# Antibody Fv variants against gamma-aminobutyric acid receptor-associated protein-like 2

Target sequence: MKWMFKEDHSLEHRCVESAKIRAKYPDRVPVIVEKVSGSQIVDIDKRKYLVPSDITVAQFMWIIRKRIQLPSEKAIFLFVDKTVPQSSLTMGHALREGKKMKMDYLYVAYSGENHFWLLRAIAG

Starting Fv, heavy chain (HC) and light chain (LC), each numbered sequentially: VH: QVQLVQSGAEVKKPGSSVKVSCKASGGTDLNYVVSWVRQAPGQGLEYLGWIFLDLLVTKYNEKFKGRVTITADKSTSTAYMELSSLRSEDTAVYYCARKILTFNKNKNSEYWGQGTMVTVSS VL: DVVMTQSPLSLPVTLGQPASISCRSSQSLVDDDGDNYLYWFQQRPGQSPRRLIYKASNRASGVPDRFSGSGSGTDFTLKISRVEAEDVGVYYCMQSFEYPPTFGQGTKLEIK

Backbone model:
Amino acid sequence: MKWMFKEDHSLEHRCVESAKIRAKYPDRVPVIVEKVSGSQIVDIDKRKYLVPSDITVAQFMWIIRKRIQLPSEKAIFLFVDKTVPQSSLTMGHALREGKKMKMDYLYVAYSGENHFWLLRAIAG
Amino acid sequence: QVQLVQSGAEVKKPGSSVKVSCKASGGTDLNYVVSWVRQAPGQGLEYLGWIFLDLLVTKYNEKFKGRVTITADKSTSTAYMELSSLRSEDTAVYYCARKILTFNKNKNSEYWGQGTMVTVSS
Amino acid sequence: DVVMTQSPLSLPVTLGQPASISCRSSQSLVDDDGDNYLYWFQQRPGQSPRRLIYKASNRASGVPDRFSGSGSGTDFTLKISRVEAEDVGVYYCMQSFEYPPTFGQGTKLEIK
């Protein structure tokens, strides 16, 4: 997946900014949320989030649903590091396990379609 | 340690249905996919579909035109595959395979059941 | 569906010698991040398939290092540096780039 935030900001700038945020707000997780390219779900209008580390992935999913005003009958799927995080995992645990770079943001992709991204998650 | 145990061999008549079970033994979470694959005698492997147990979401191979139904019982960690309107060409060994969806590369494991022979004959 | 083509379909090998199996896909299996969604499986006689290689070049847990995968895009290779008696069986490539996942025809490895 191509992340617009990574296209707009160098790795060095992202890591420096994320490290400053974590130092100032140690109980928070700096998160980038972007729609999967080609998904039919509504685009999100804000991509930067600072979330409590103790909320779950399920609770964060509800925040995203509300932000995009997704009807309750419509499905949404979240992906971290090309896999599906367990819904009961806290965002703090997701940060520690899901990041590729020690100080980068936690990247969360969302989609209205599951079969494409589950296929990628199974890969590995 | 996870092990997948499938139900026993079955002999079926054309036009009937078969339901194969796949039970995970040992402690498990629900953040995994069970895939179903078959192998006709002396032939290669063919994908049937999957189920993601956390959300019970399924996807099927369109080749089977709605003859395949995949379900799961979360309380018993058991997945099921049902194939209806059986034909002689459905004679095969049916396998389940399980992949845990995890960030932890040390837990990047894939487990296969022992296979279930389904014979379709008159 | 993505068509996966293996060669050779039959591979007699002398014990201790190398073996090489080719797999070609009808479309590219590489994503924007450079990951190739190509797997290799081993099926020993009378057994279930076993994953050897995932994402073209990564050995699965417990797979001996004499097995290696390489390639990108549409052309992939499984190599066994020194064939052992326990390596007898059928080898399959599989793509998981497009739904449904599809397998090659299989390569039967035998000791001659």
């Amino acid at each position: 997946m191509k992340w617009m935030f990574k296209e707009d900001h160098s790795l060095e700038h992202r890591c420096v900014e994320s490290a400053k945020i974590r130092a100032k707000y140690p109980d928070r997780v700096p998160v980038i949320v972007e729609k999967v390219s080609g998904s039919q779900i509504v685009d999100i209008d804000k991509r930067k989030y600072l979330v409590p580390s103790d909320i779950t992935v399920a609770q964060f999913m509800w925040i995203i649903r509300k932000r995009i005003q997704l009807p309750s009958e419509k499905a949404i799927f979240l992906f971290v590091d090309k896999t599906v995080p367990q819904s009961s995992l806290t965002m703090g645990h997701a940060l520690r396990e899901g990041k590729k770079m020690k100080m980068d943001y936690l990247y969360v992709a969302y989609s209205g379609e599951n079969h494409f991204w589950l296929l990628r998650a199974i890969a590995g | 340690q996870v092990q997948l145990v499938q139900s026993g061999a079955e002999v079926k008549k054309p036009g009937s249905s078969v339901k194969v079970s796949c039970k995970a033994s040992g402690g498990t979470d629900l953040n995994y996919v069970v895939s179903w694959v078959r192998q006709a005698p002396g032939q290669g492997l063919e994908y049937l579909g999957w189920i993601f147990l956390d959300l019970l979401v399924t996807k099927y191979n369109e080749k089977f035109k709605g003859r395949v139904t995949i379900t799961a019982d979360k309380s018993t960690s058991t997945a099921y595959m049902e194939l209806s309107s059986l034909r002689s060409e459905d004679t095969a060994v049916y396998y389940c395979a399980r992949k845990i969806l995890t960030f932890n590369k040390n837990k990047n494991s894939e487990y296969w059941g022992q296979g279930t022979m389904v014979t379709v004959s008159s | 569906d993505v068509v996966m083509t293996q060669s050779p379909l039959s591979l007699p090998v002398t014990l201790g010698q190398p073996a090489s199996i080719s797999c070609r896909s009808s479309q590219s299996l590489v994503d924007d991040d450079g990951d190739n969604y190509l797997y290799w499986f081993q099926q020993r006689p009378g057994q279930s398939p076993r994953r050897l290689i995932y994402k073209a070049s990564n050995r699965a847990s417990g797979v001996p290092d004499r097995f290696s995968g390489s390639g990108s895009g549409t052309d992939f290779t499984l190599k066994i540096s020194r064939v052992e008696a326990e390596d007898v069986g059928v080898y399959y490539c599989m793509q998981s780039f497009e739904y449904p996942p599809t397998f090659g025809q299989g390569t039967k490895l035998e000791i001659k």

All structures and binding effects described here are computed predictions, not measurements.

1. LC F97L changes a CDR-L3 residue that rests against target Arg120 and hydrogen-bonds to it through the backbone. The variant shows a predicted affinity loss, so the starting design remains the baseline. No reliable pose emerges, which leaves the cause unclear.

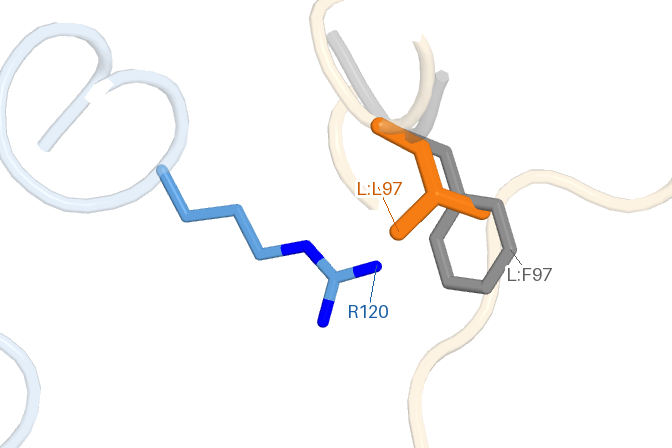
LC F97L beside target Arg120, with the old side chain in gray, the new one in orange and the target in blue. Here and below, any dashes link polar atoms that lie close in one sampled model; only those that persist from model to model count as bonds in the text.

2. HC K59L and LC P101I replace residues touching target His115 and Leu119, respectively. In summary, the pair is a large predicted setback and is dropped. The complex cannot be modelled with confidence. Losing either the lysine's charge or the proline's constraint on CDR-L3 could be responsible.

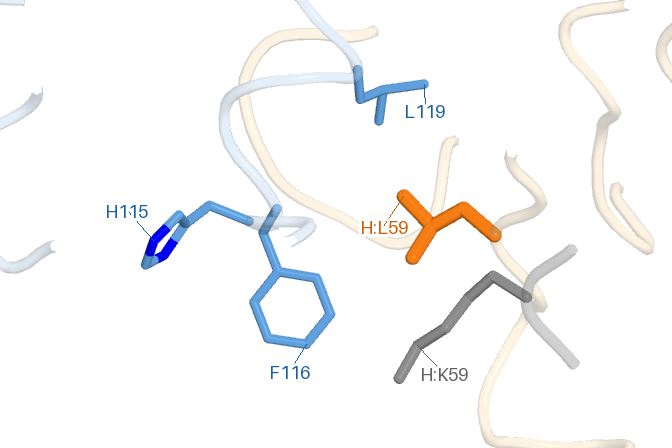
HC K59L with target His115, Phe116 and Leu119.

3. LC Y99L replaces a CDR-L3 ring lying against target Leu119. It is flagged as a possible no-op for predicted affinity, and the baseline stands. The leucine keeps that contact and also reaches target His115, suggesting that an aliphatic side chain serves as well as the ring.

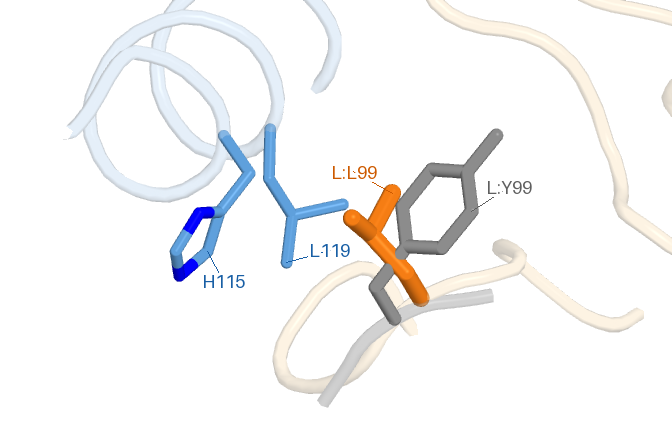
LC Y99L with target His115 and Leu119.

4. HC F103Y adds a hydroxyl to the CDR-H3 ring that meets target Val80, Thr83, Glu97 and Gly98. Under this change, predicted affinity holds steady, and it is not kept. The tyrosine trades target Gly98 for Pro85. Elsewhere, HC Lys99 replaces LC Tyr37 against target Ala123, and HC Phe52 leaves target Leu118. These exchanges may simply cancel.

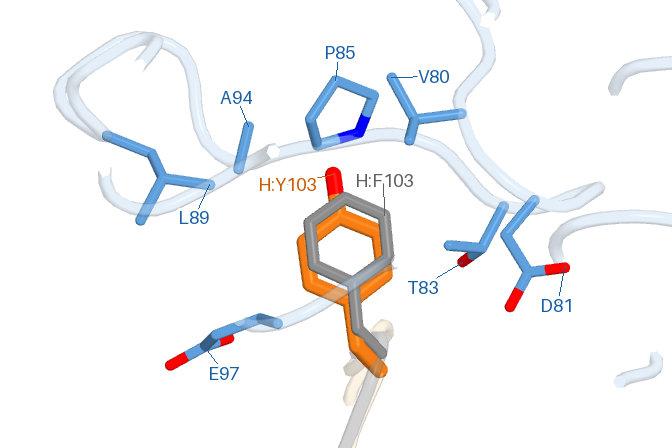
HC F103Y with target Val80, Thr83, Pro85 and Glu97.

5. LC E98Q neutralizes a CDR-L3 residue that only grazes target Leu119 and Arg120. Adding it is expected to make binding no different, and the baseline stays. The glutamine still brushes target Leu119, while HC Phe103 picks up target Ala94. This peripheral charge seems to matter little.

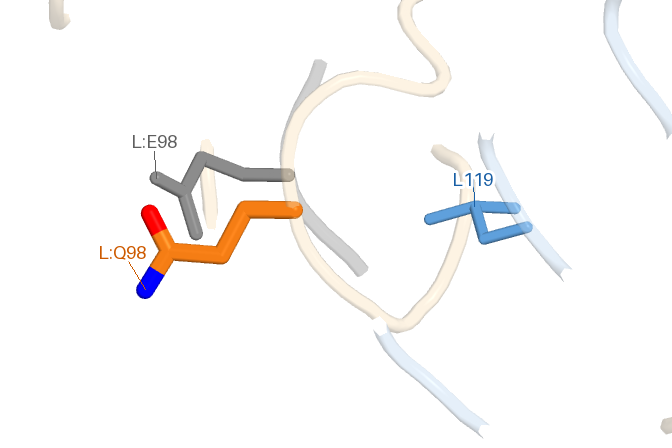
LC E98Q with target Leu119.

6. HC L30T changes a CDR-H1 residue with no lasting target contact, and HC F103M replaces the ring against target Val80, Thr83, Glu97 and Gly98. With this pair, predicted binding improves, and both changes enter the baseline. HC Thr30 stays off the target, while HC Met103 lies against target Val80, Ala94 and Glu97. Flexible methionine may fit this surface better than a rigid ring, although neither change is tested alone.

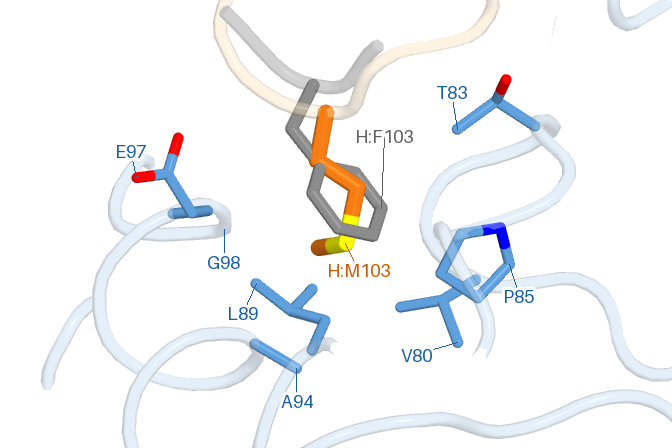
HC F103M with target Val80, Thr83, Ala94, Glu97 and Gly98.

7. HC L101W enlarges a CDR-H3 residue set among target Val84, Ala121 and Ile122, and LC D33R reverses a charge salt-bridged to target Lys82. The variant shows a large predicted affinity loss and is discarded. It has no dependable pose. Tryptophan may crowd the hydrophobic site, arginine may repel the lysine, or both.

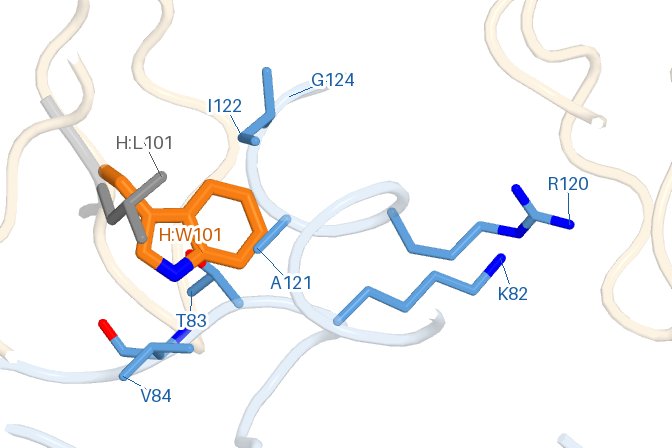
HC L101W, laid onto the baseline's pose, with target Val84, Ala121 and Ile122.

8. LC K55Q removes a CDR-L2 charge next to target Gly124. The prediction amounts to a neutral change, which is not carried forward. The glutamine only skims target Ala123 and Gly124, while HC Val57 gains contact with target Phe77 and Asn114. The lysine probably contributes little, or the new packing offsets its loss.

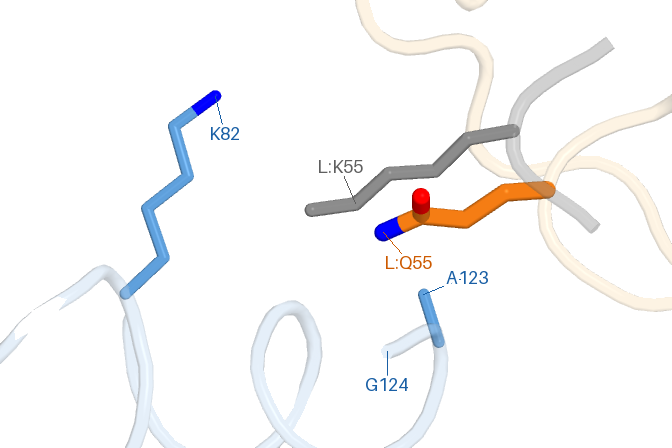
LC K55Q with target Lys82, Ala123 and Gly124.

9. HC N31R replaces a CDR-H1 asparagine that hydrogen-bonds to the backbone of target Val84 and touches target Gln86. The prediction flags a possible large affinity loss, and the baseline stands. The arginine lies against target Pro85 and Gln86 without that bond, and contacts elsewhere with target His115, Leu118 and Ala123 are lost. The short amide probably helps seat the Fv in a way the long side chain cannot.

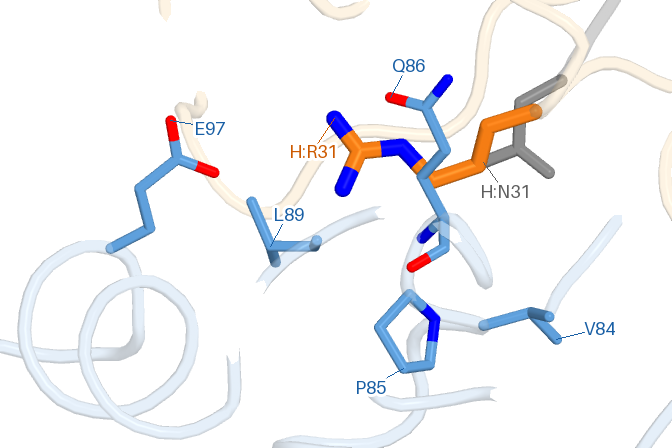
HC N31R with target Val84, Pro85 and Gln86.

10. HC K59R alters the lysine against target His115, and LC D33M removes a salt bridge to target Lys82. Adding them is expected to make binding much weaker, so neither is kept. No trustworthy pose is available. The missing negative charge is a plausible cause, but the bulkier arginine could also contribute.

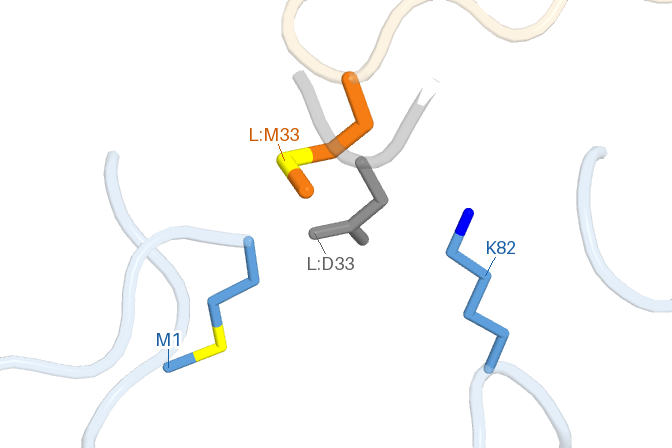
LC D33M with target Met1 and Lys82.

11. HC V57P changes a CDR-H2 residue in glancing contact with target Asn114 and Leu118, and LC F97L replaces the ring on target Arg120. With these changes, predicted binding suffers, and both are dropped. HC Pro57 sits against target Phe77 and Asn114, and LC Leu97 retains the packing and backbone bond to target Arg120. These contacts do not explain the loss.

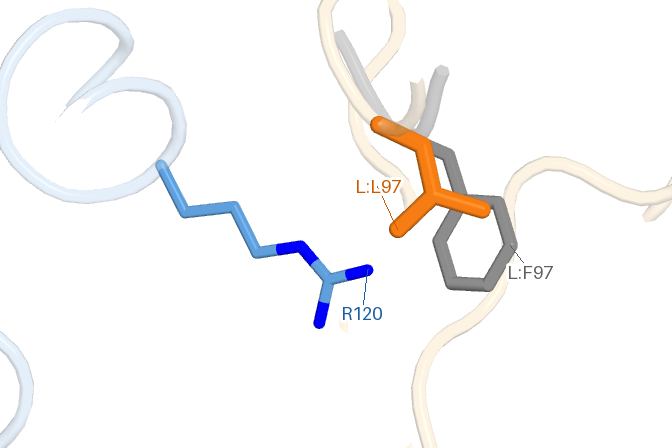
LC F97L with target Arg120.

12. LC S96D puts a charge on a small CDR-L3 residue touching target Leu119. The variant shows a large predicted affinity loss and is set aside. Its pose is uncertain, but burying a carboxylate beside a leucine would probably cost hydration with little in return.

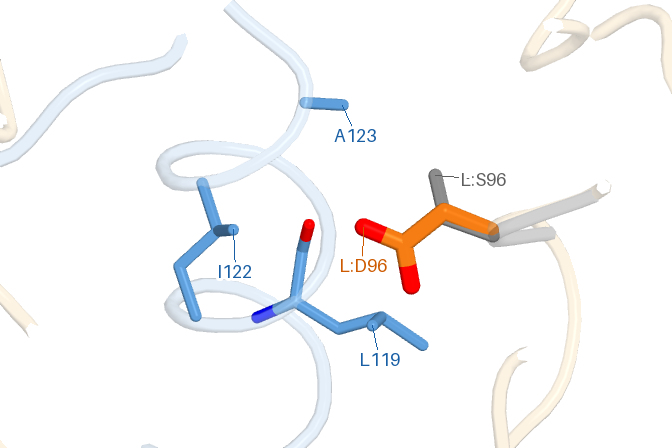
LC S96D, laid onto the baseline's pose, with target Leu119, Ile122 and Ala123.

13. HC L55R replaces a CDR-H2 leucine resting on target Phe77. The result is a predicted improvement, and the change joins the baseline. The arginine keeps that contact, reaches target Met61 and hydrogen-bonds to the backbone of target Ile76. Among other shifts, HC Asp54 gains a hydrogen bond to target Ser87, and HC Phe52 moves from target Leu118 to Phe77. Arginine's long stem likely preserves the packing while its tip adds a polar anchor.

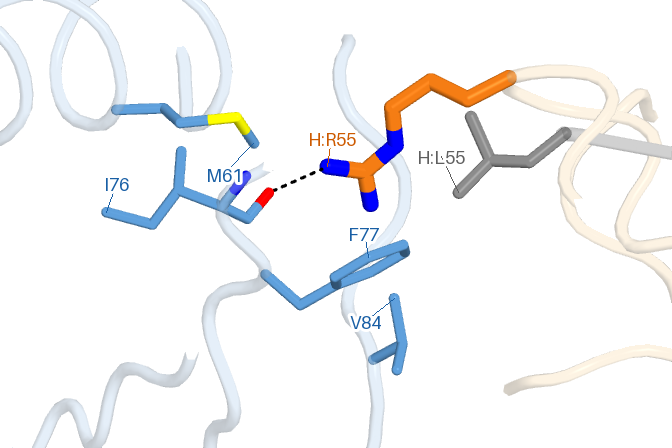
HC L55R with target Met61, Ile76, Phe77 and Val84.

14. HC E110Q neutralizes a CDR-H3 residue with no persistent target contact, alongside LC F97L at target Arg120. The pair is flagged as a possible no-op for predicted affinity and is not kept. HC Gln110 grazes target Gly124, and LC Leu97 maintains the old interactions. HC Lys99 and LC Asp33 gain hydrogen bonds to the target backbone at Ala121 and Met1, respectively, with no evident net benefit.

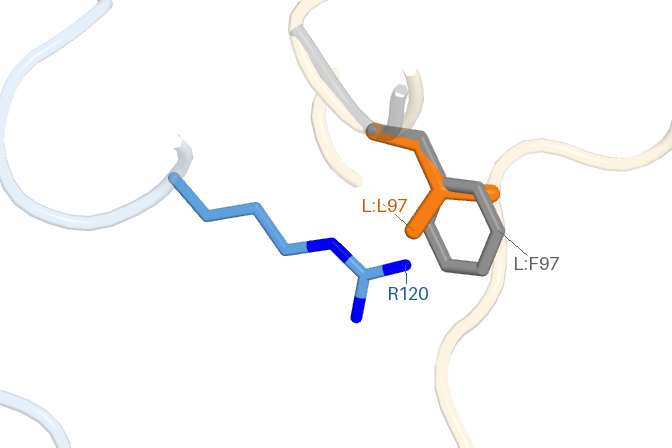
LC F97L beside target Arg120.

15. HC N106D adds a charge at a CDR-H3 position that does not steadily engage the target, and LC F97L again replaces the ring on target Arg120. Under these changes, predicted affinity holds steady, and the baseline stays. HC Asp106 remains unengaged, and LC Leu97 keeps the packing and hydrogen bond. A backbone bond needs no particular side chain, but given variants 1 and 11, tolerance of leucine seems to depend on the rest of the Fv.

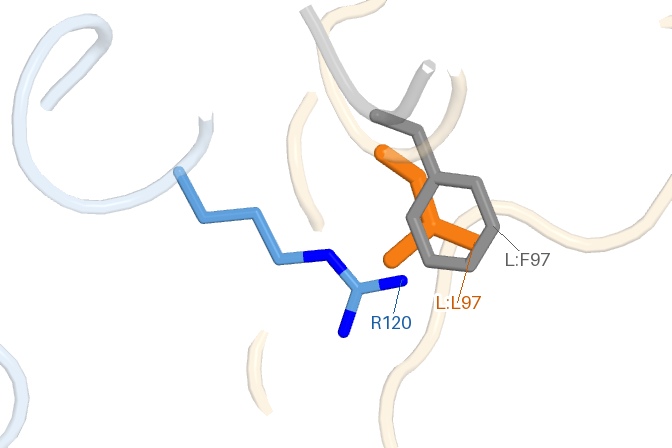
LC F97L next to target Arg120.

16. HC R55M replaces the arginine that touches target Met61 and Phe77 and bonds to target Ile76, while LC D32L changes a residue just brushing target Met1. Adding them is expected to make binding weaker, and both are dropped. HC Met55 keeps only target Phe77, the bond from HC Asp54 to target Ser87 disappears, and LC Leu32 makes no stable contact. Losing the arginine's polar tip is a likely cause, though the LC change may share in it.

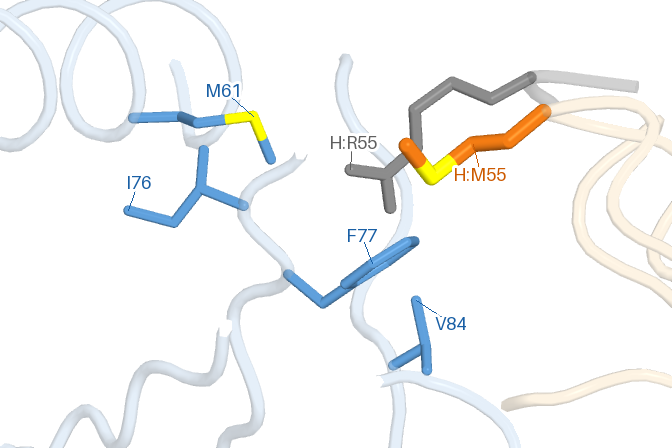
HC R55M with target Met61, Ile76, Phe77 and Val84.

17. LC D35Q neutralizes a CDR-L1 aspartate salt-bridged to target Lys82. Predicted binding suffers greatly, and the baseline stands. The glutamine disengages and the pose shifts. HC Leu101 and HC Thr102 form new hydrogen bonds to the target backbone, but HC Met103 leaves target Val80, Thr83 and Glu97. The salt bridge probably helps orient the whole Fv.

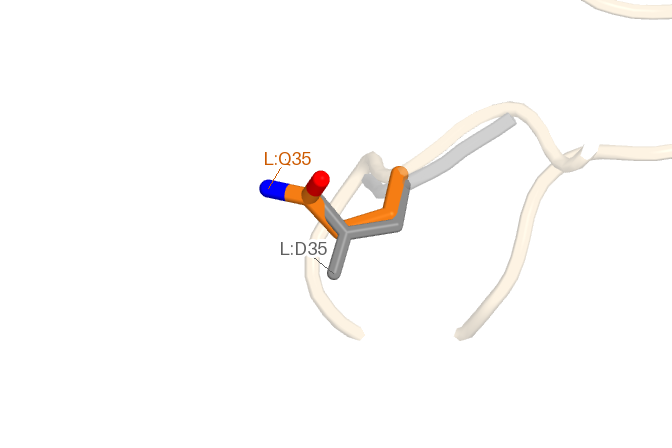
LC D35Q, with the old binder laid onto the new pose and no target residue near enough to draw.

The best design overall carries HC L30T, HC L55R and HC F103M. It is predicted to bind far better than the starting Fv, with moderate confidence in the modelled interface.

Final sequence: VH: QVQLVQSGAEVKKPGSSVKVSCKASGGTDTNYVVSWVRQAPGQGLEYLGWIFLDRLVTKYNEKFKGRVTITADKSTSTAYMELSSLRSEDTAVYYCARKILTMNKNKNSEYWGQGTMVTVSS VL: DVVMTQSPLSLPVTLGQPASISCRSSQSLVDDDGDNYLYWFQQRPGQSPRRLIYKASNRASGVPDRFSGSGSGTDFTLKISRVEAEDVGVYYCMQSFEYPPTFGQGTKLEIK

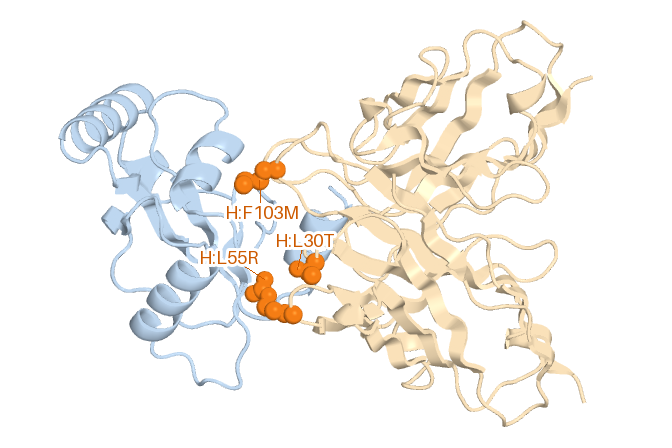
The whole final complex, with the target in pale blue, the binder in pale orange and the side chains that differ from the start as orange spheres.

Against this target, the predictions favor an acidic CDR-L1, with LC Asp31, Asp33 and Asp35 pairing with target Lys82 and LC Tyr37 hydrogen-bonding to it. They also favor polar side chains of the right length to meet the target backbone: a short asparagine at HC 31 for target Val84, and a long arginine at HC 55 for target Ile76. Flexible, hydrophobic methionine at HC 103 is favored on the surface around target Val80 and Ala94, at least together with HC Thr30.

The target's C-terminal helix is met largely by hydrophobic and aromatic side chains. HC Val33, Trp50 and Leu101 surround target Ile122, LC Tyr99 and Pro101 cover target Leu119, and LC Phe97 lies on target Arg120. Leucine is tolerated at LC 99, as is glutamine at LC 55 or LC 98, while phenylalanine is the safer choice at LC 97.

The predictions argue against neutralizing LC Asp35, placing aspartate at LC 96 or lengthening HC Asn31 to arginine. On evidence from paired changes only, they also caution against replacing LC Asp33, LC Pro101 or HC Lys59, and against enlarging HC Leu101.